# Fitting a Minibinder to a Klebsiella Magnesium Transporter

A surface that mixes nonpolar patches with polar groups poses a double problem: a binder must cover the patches while providing partners for any polar groups it removes from water. The largely helical site considered here, on a magnesium transporter from Klebsiella pneumoniae, set leucine, alanine, tyrosine and isoleucine among several asparagines, a glutamate and an arginine.

The target sequence, possibly a single domain of the transporter, was: SVVAAAQLKQLNEFARKLAHSSRRDKWVEKLFKLTEQEIHFVLQQLTGEQLAELILLLSPPRAGHLLYVMDSNALNLGLAYANPRVVEKALRSLNEDELHGVFNMMNPINAERYRERLRWGE

The starting minibinder, 67 residues long, was: MTEEERRAKAHAILKEKVQRINAQAKNKAPKPEPRELLREIKQVGKDFPEFQDVVDNLIEQVEAMLQ

Here is the predicted structure of the unmutated complex.
């Protein structure tokens, strides 16, 4: 519908800001205020490189929260590009419940990889 | 092809390969088999050497699936 099309256009513009704005940190803060479905739609528009750049740009607590709000496809795409040490620092900032959520969204190979790095569940 | 177009093509292909890894790792995807996926990912590394780090990550993931 017209309302749905207008909403998608706004979310596509949001994705462009996350990819290219000089103030990407500001746009990430705005991203966190969207609904879960809107966040997933916006992040799905980014390349793995752009997702990894956001993870690197943000402080570890904010990067951890970004990982926490991603859907499975965006998360595993970002992990394919991201430096594992940067991802590890972000994951270490999360509480137990948040970590559980992020690991459930990882594919089994990435989940085992990062569980071992963190020694999580030992 | 411009470098920008080349990079965009590589990102699109790698995104598709990640989606297939995710589906196959969760046992949800029909064919193709992981061995075919592995060959395709290796070819991406040959076609786009600048993305070898990403490609190596994906190769490792598919090899883990084959074990």
């Amino acid at each position: 519908s017209v309302v749905a099309a207008a909403q998608l256009k706004q979310l596509n513009e949001f994705a462009r800001k996350l990819a290219h704005s000089s103030r990407r940190d500001k746009w990430v803060e705005k991203l966190f205020k969207l609904t879960e479905q809107e966040i997933h739609f916006v992040l799905q528009q980014l390349t793995g490189e752009q997702l990894a750049e956001l993870i690197l740009l943000l402080s570890p607590p904010r990067a951890g929260h970004l990982l926490y709000v991603m859907d499975s496809n965006a998360l595993n795409l970002g992990l394919a590009y991201a430096n594992p040490r940067v991802v590890e620092k972000a994951l270490r900032s999360l509480n137990e419940d948040e970590l559980h959520g992020v690991f459930n969204m990882m594919n089994p190979i990435n989940a085992e990889r990062y569980r071992e790095r963190l020694r999580w569940g030992e | 092809m411009t470098e920008e177009e080349r990079r965009a093509k590589a990102h699109a292909i790698l995104k598709e390969k990640v989606q297939r890894i995710n589906a196959q790792a969760k046992n949800k995807a029909p064919k193709p088999e992981p061995r075919e996926l592995l060959r395709e990912i290796k070819q991406v590394g040959k076609d786009f050497p600048e993305f070898q780090d990403v490609v190596d990550n994906l190769i490792e993931q598919v090899e883990a699936m084959l074990q």

All structures and binding effects described here were computed, not measured. A script chose the mutations, and each mutant was compared with the working design, the best found up to that point. Mutated residues always belonged to the binder.

## 1. Positions 15 and 51

With glutamate in place of Lys15 and asparagine in place of Phe51, predicted affinity fell sharply. Lys15, in helix 1, had hydrogen-bonded to the backbone of target Gln44 and rested against target Leu77, while the loop residue Phe51 had met target Tyr81. The mutant could not be placed reliably on the target. Either the charge reversal or the loss of the aromatic ring may have been responsible.

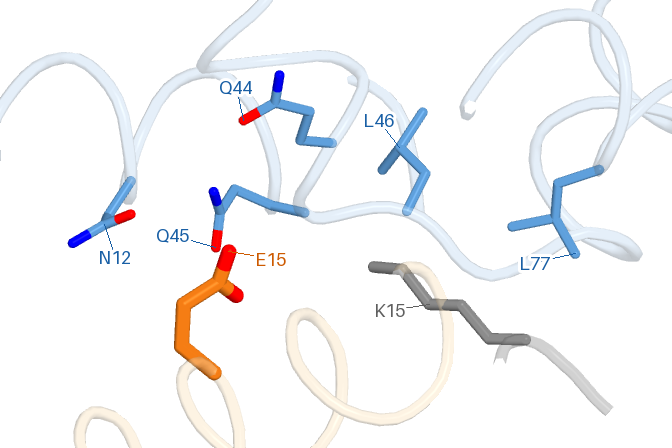
Glutamate (orange) in place of Lys15 (gray), laid onto the earlier pose, with target residues including Gln44 and Leu77 in blue. Throughout, dashed lines are the polar contacts of just the one model drawn; the text counts only contacts that most of the models share.

## 2. Positions 51 and 57

Isoleucine in place of Phe51, together with valine in place of Asn57, was far inferior by the score. Phe51 had lain against target Tyr81, and Asn57, in helix 3, had hydrogen-bonded to target Arg113. No dependable binding mode emerged. Valine's side chain cannot hydrogen-bond and isoleucine lacks a flat ring, so both were plausible causes.

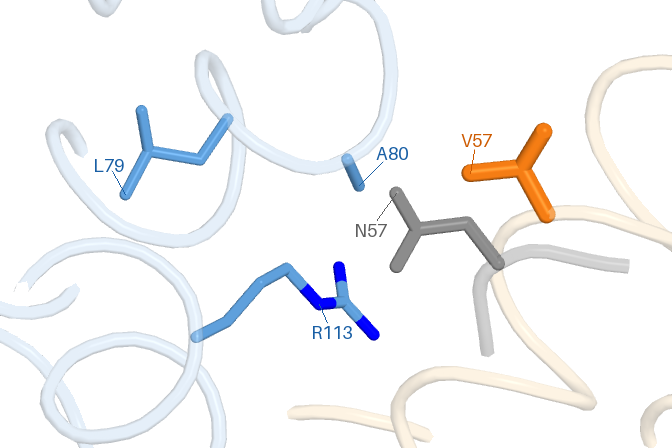
Valine in place of Asn57, overlaid on the earlier pose beside target Leu79, Ala80 and Arg113.

## 3. Positions 54 and 61

Helix 3 received leucine in place of Val54 and histidine in place of Gln61, and the modelled interface deteriorated severely. Val54 had fitted against target Ala80 and Tyr81; Gln61 had hydrogen-bonded to target Asn107 and touched target Ile109. Bulkier side chains might have disturbed this fit, but the mutant's position was too uncertain to tell.

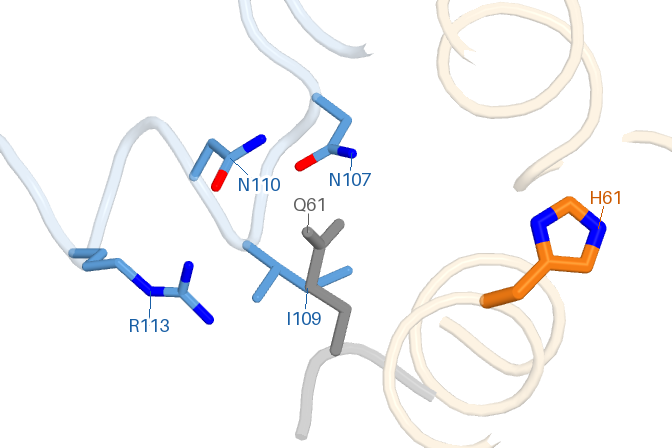
Histidine in place of Gln61, overlaid on the earlier pose near target Asn107 and Ile109.

## 4. Positions 57 and 60

Phenylalanine in place of Asn57 and aspartate in place of Glu60 brought a large fall in predicted affinity. Both original residues had engaged target Arg113, Asn57 through a hydrogen bond and Glu60 through a salt bridge. The mutant gave no convincing complex, perhaps because it offered that arginine poorer polar partners.

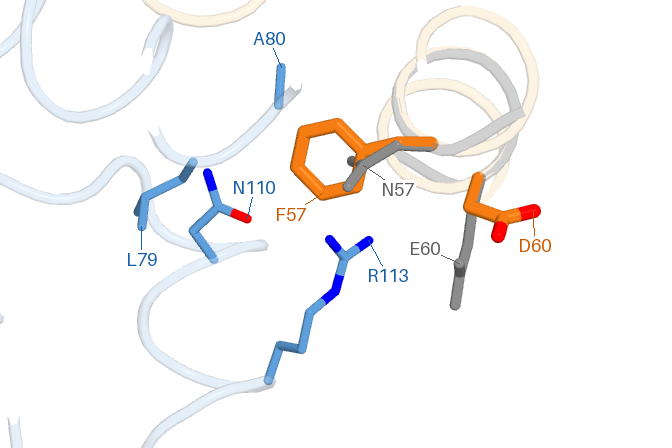
Phenylalanine in place of Asn57 and aspartate in place of Glu60, overlaid on the earlier pose near target Ala80 and Arg113.

## 5. Position 60

Aspartate in place of Glu60, tried alone, left predicted affinity about the same, and the starting design was kept. Shorter by a methylene group, aspartate only grazed target Arg113. The salt bridge thus appeared dispensable, which pointed to Phe57 as the main liability in the preceding mutant.

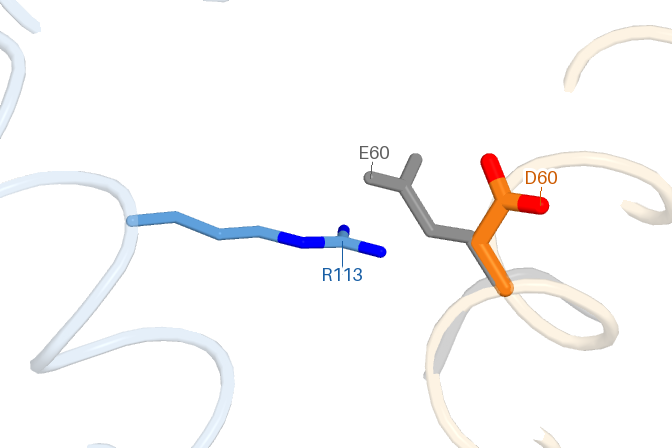
Aspartate in place of Glu60, with target Arg113.

## 6. Position 11

With asparagine in place of His11, the modelled interface improved, and this mutant became the working design. The smaller helix 1 residue kept histidine's hydrogen bonds to target Glu49 and Tyr81 and its packing against target Thr47 and Glu49, but no longer pressed against Tyr81.

Elsewhere, binder Lys15 gained a hydrogen bond to the backbone of target Leu46, Phe51 reached target Glu49, and Asn57 met target Ala80, while Asn22 lost its bond to target Asn73. A compact amide may have let neighbouring residues settle closer while preserving the polar pairing.

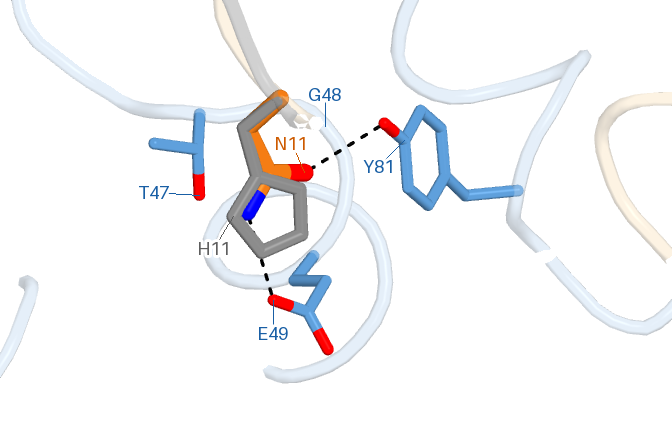
Asparagine in place of His11, with target Thr47, Glu49 and Tyr81.

## 7. Positions 19 and 61

The mutant carrying asparagine in place of Gln19 and tyrosine in place of Gln61 was markedly inferior by the score. Position 19 made only glancing contact with target Asn73 in either form. Tyr61 lay against target Asn107, Pro108 and Ile109 but lacked glutamine's hydrogen bond to Asn107. Binder Asn22 also left target Asn107 and Asn76, bonding to Asn73 instead. Covering Asn107 while removing its polar partners may have been costly, although neither mutation was tested alone.

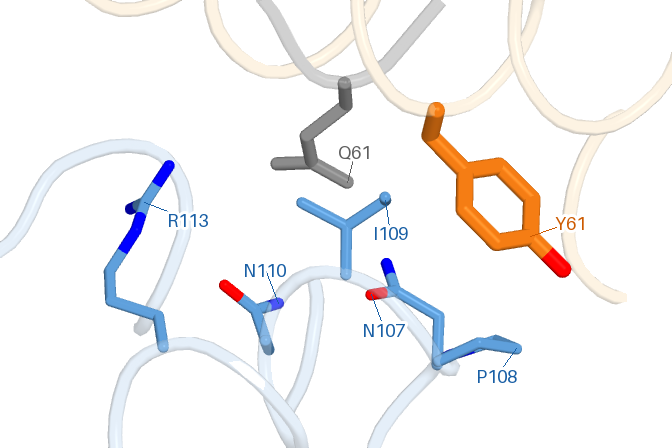
Tyrosine in place of Gln61, with target Asn107, Pro108 and Ile109.

## 8. Positions 61 and 65

After proline was put in place of Gln61 and leucine in place of Met65, predicted affinity fell. Pro61 still touched target Ile109 but made no bond to target Asn107, and Leu65 lost methionine's contact with Ile109. Despite some new contacts, hydrogen bonds from binder Asn22, Lys26 and Asn57 to target Asn107, Ser72 and Arg113, respectively, disappeared. Proline may have distorted helix 3, though its effect could not be separated from that of leucine.

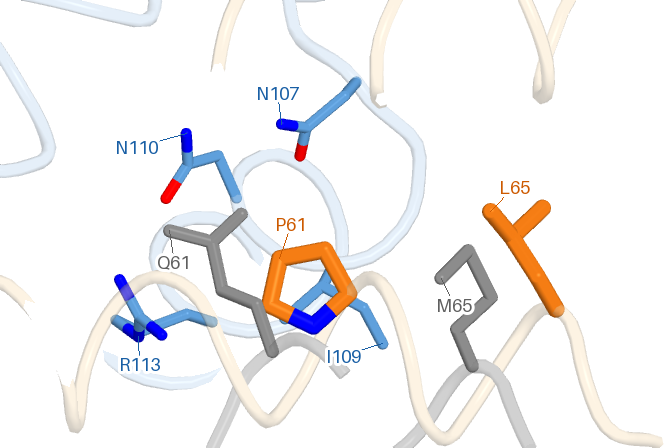
Proline in place of Gln61 and leucine in place of Met65, with target Asn107 and Ile109.

## 9. Positions 7 and 11

Asparagine in place of Arg7, combined with lysine in place of Asn11, made the modelled interface deteriorate greatly. Arg7 had formed a salt bridge with target Glu49, and Asn11 had hydrogen-bonded to target Glu49 and Tyr81. No trustworthy arrangement was found for the mutant, suggesting that a positive charge one helical turn along could not replace this network.

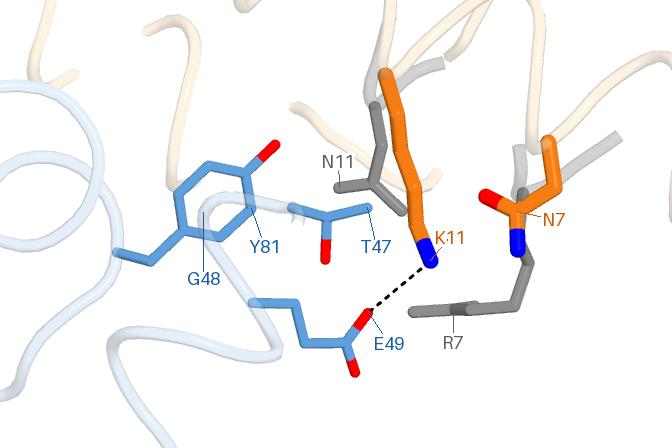
Asparagine in place of Arg7 and lysine in place of Asn11, with target Thr47, Glu49 and Tyr81.

## 10. Positions 24 and 60

With tyrosine in place of Gln24 and aspartate in place of Glu60, predicted affinity rose, and both mutations were carried forward. Position 24, in helix 1, had no persistent target contact before or after. Asp60 again gave up the salt bridge to target Arg113, while binder Asn57 exchanged packing against target Ala80 for a hydrogen bond to its backbone. Aspartate's earlier neutrality hinted at an indirect contribution from Tyr24, but the contacts did not clearly explain the gain.

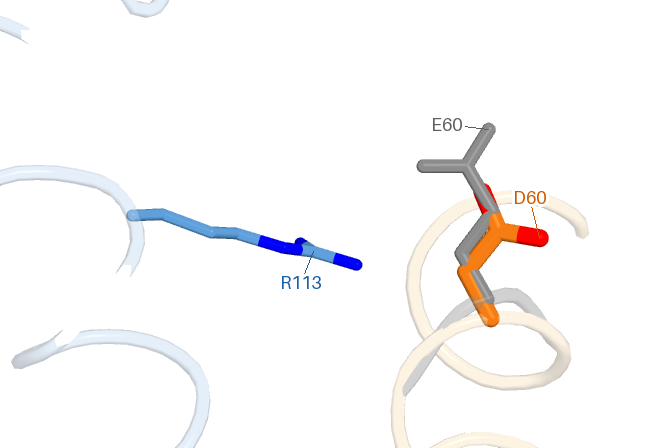
Aspartate in place of Glu60, shown beside target Arg113.

## 11. Positions 18 and 22

Lysine in place of Val18 and serine in place of Asn22 proved far inferior by the score. In the working design, Val18 sat against target Asn76 and Leu77, while Asn22 touched Asn76 and was again bonded to target Asn73. The mutant had no well-defined placement. Burying a charge where valine had been was one possible cause; shortening residue 22 was another.

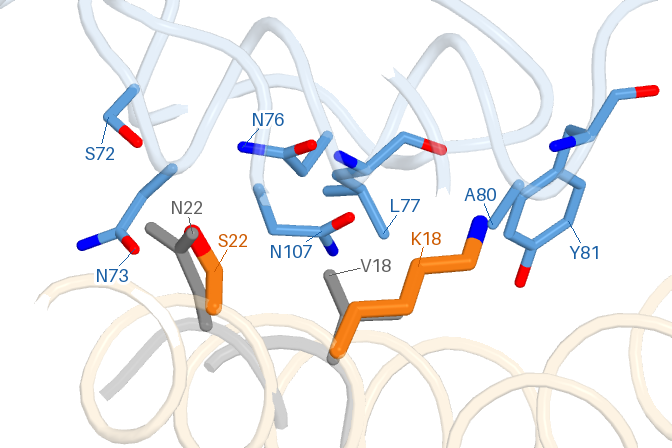
Lysine in place of Val18 and serine in place of Asn22, overlaid on the earlier pose near target Asn73, Asn76 and Leu77.

## 12. Positions 18 and 26

When aspartate stood in place of Val18 and isoleucine in place of Lys26, predicted affinity fell steeply. The resulting complex was too uncertain to interpret. Since Lys26 had merely brushed target Ser72, the likelier cause was a carboxylate in valine's position against target Asn76 and Leu77, although this was not isolated.

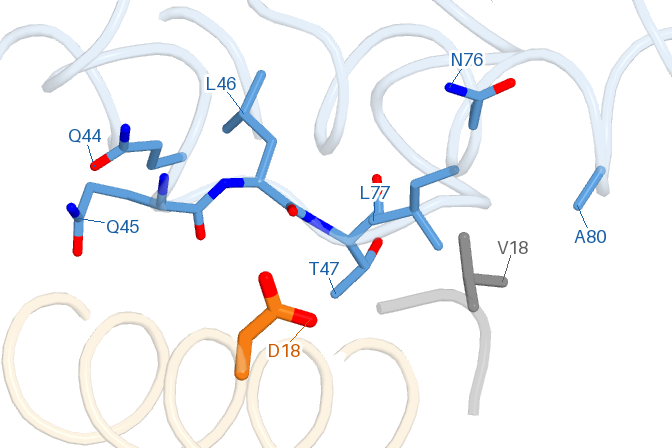
Aspartate in place of Val18, overlaid on the earlier pose near target Asn76, Leu77 and Ala80.

## 13. Positions 11 and 26

Isoleucine in place of Asn11 was paired with glutamate in place of Lys26, and the modelled interface deteriorated badly. No reliable binding geometry remained. Isoleucine could not reproduce asparagine's hydrogen bonds to target Glu49 and Tyr81, which offered one explanation. Lys26 had made little contact, but reversing its charge could also have mattered.

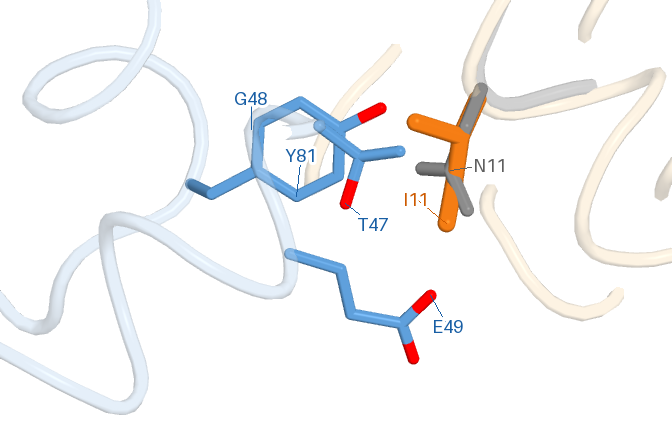
Isoleucine in place of Asn11, overlaid on the earlier pose near target Thr47, Glu49 and Tyr81.

## 14. Position 15

Arginine in place of Lys15 was roughly equivalent by the score, so lysine stayed. Both side chains hydrogen-bonded to the backbone of target Gln44 and Leu46 and lay along target Leu77. A new bond from binder Asn57 to the backbone of target Leu79 brought no evident benefit. Either residue apparently supplied what suited this spot, a long aliphatic stem ending in a positively charged hydrogen-bond donor.

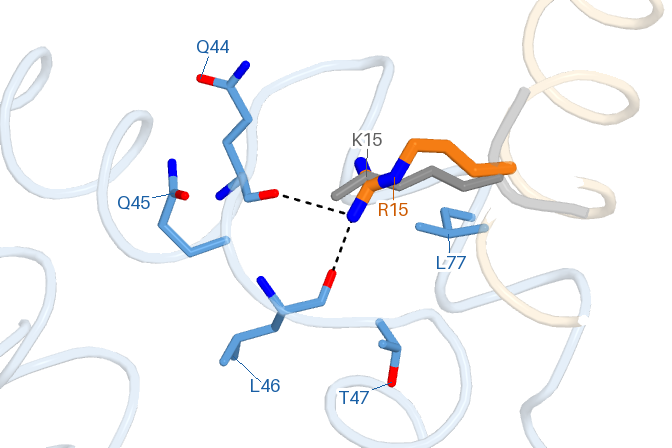
Arginine in place of Lys15, with target Gln44, Leu46 and Leu77.

## 15. Positions 14 and 18

With lysine in place of Leu14 and isoleucine in place of Val18, predicted affinity fell a long way. Leu14 had leaned on target Tyr81, and Val18 on target Asn76 and Leu77; the mutant's contacts could not be assigned with confidence. Lysine may have brought a charge into a nonpolar contact, or isoleucine may have crowded the space that valine filled.

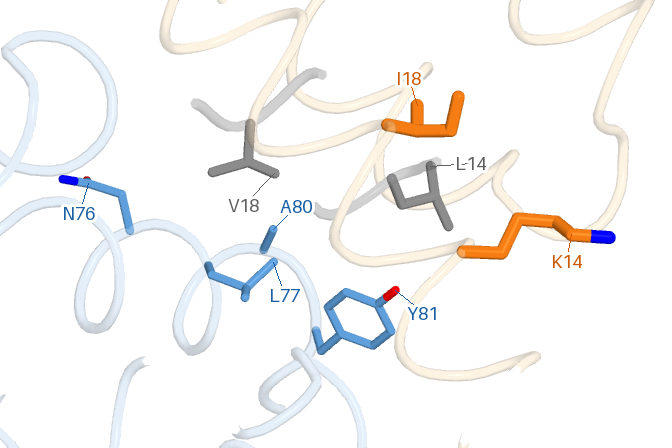
Lysine in place of Leu14 and isoleucine in place of Val18, overlaid on the earlier pose near target Asn76, Leu77 and Tyr81.

## 16. Positions 22 and 34

Serine in place of Asn22, with leucine in place of Pro34, was superior by the score, and both entered the working design. Ser22 hydrogen-bonded to target Asn107, whereas asparagine had engaged target Asn73 and Asn76. Position 34, in helix 2, made no lasting target contact in either form. Binder Lys15 lost its bond to target Leu46, Val54 its contact with target Ala80, and Gln61 its bond to target Asn107.

Serine's new bond or a steadier helix 2 without proline might have helped, but the contacts alone did not account for the improvement. Serine's acceptance here did suggest that Lys18 had been the greater problem in mutant 11.

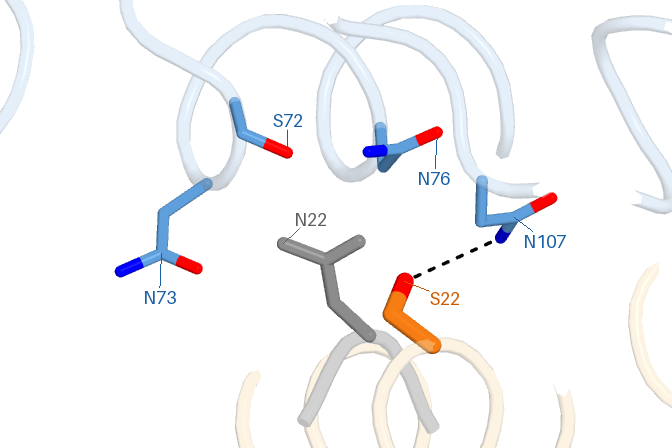
Serine in place of Asn22, with target Asn73, Asn76 and Asn107.

## 17. Positions 22 and 60

Aspartate in place of Ser22 and glutamate in place of Asp60 left predicted affinity essentially unchanged, and neither was kept. Asp22 retained the hydrogen bond to target Asn107 and added packing against target Asn76 and Asn107. Glu60 restored the salt bridge to target Arg113, which Asp60 had engaged through its backbone, and binder Gln61 regained its bond to target Asn107. The cost of stripping water from charged groups may have offset these added contacts.

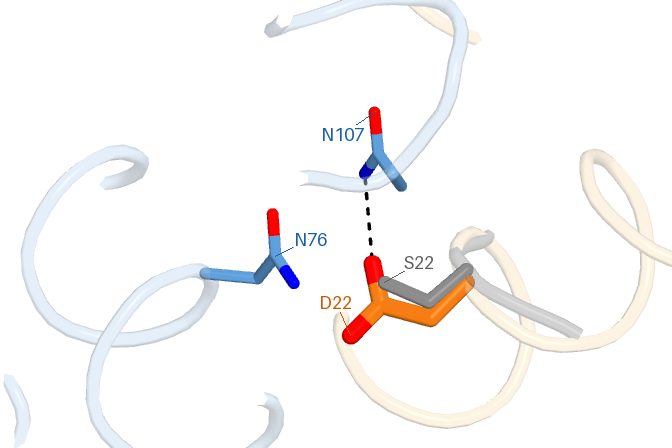
Aspartate in place of Ser22, with target Asn76 and Asn107.

## 18. Position 57

With leucine in place of Asn57, the modelled interface deteriorated sharply, and asparagine was retained. Asparagine had hydrogen-bonded to target Arg113 and the backbone of target Ala80; leucine only rested against them. A new bond from binder Gln61 to target Asn110 did not compensate. Because leucine and asparagine are similar in size, this single mutation suggested that polar bonding mattered here, in keeping with the earlier valine and phenylalanine mutants.

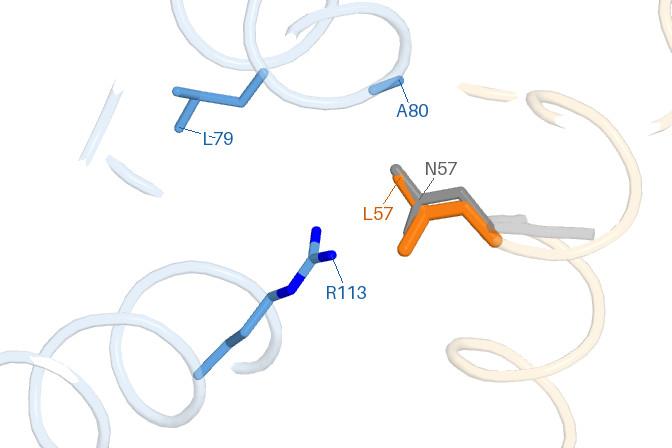
Leucine in place of Asn57, with target Leu79, Ala80 and Arg113.

## The resulting design and the target's preferences

Mutant 16 was the best overall. It carried asparagine in place of His11, serine in place of Asn22, tyrosine in place of Gln24, leucine in place of Pro34 and aspartate in place of Glu60. It was far superior to the starting design by the score, and its interface was modelled with confidence.

Its sequence was: MTEEERRAKANAILKEKVQRISAYAKNKAPKPELRELLREIKQVGKDFPEFQDVVDNLIDQVEAMLQ

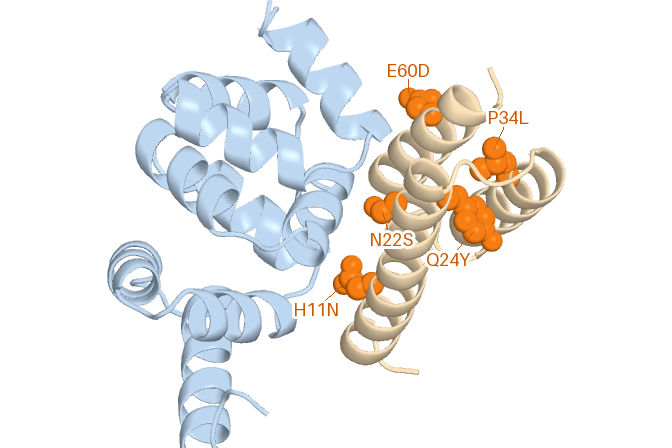
The final complex, with the target in pale blue, the binder in pale orange and side chains that differ from the start as orange spheres.

Along binder helix 1, the predictions favored Arg7 opposite target Glu49, a compact amide at position 11 bonding to target Glu49 and Tyr81, and lysine or arginine at position 15 reaching the target backbone. Nonpolar binder residues supplied much of the packing: Leu14, Phe51 and Val54 around target Tyr81, and Val18 against target Leu77. A small polar residue at position 22 suited target Asn107. In helix 3, Gln61 and Met65 covered target Ile109, and the clearest preference was for hydrogen-bonding Asn57 beside target Ala80 and Arg113. Position 60 accepted either acidic residue.

The predictions disfavored a hydrophobic side chain at position 57. With less certainty, because the mutations came in pairs, they also argued against charges at positions 14 and 18, an acid at 15, lysine or isoleucine at 11, loss of the ring at 51, and aromatic residues or proline at 61.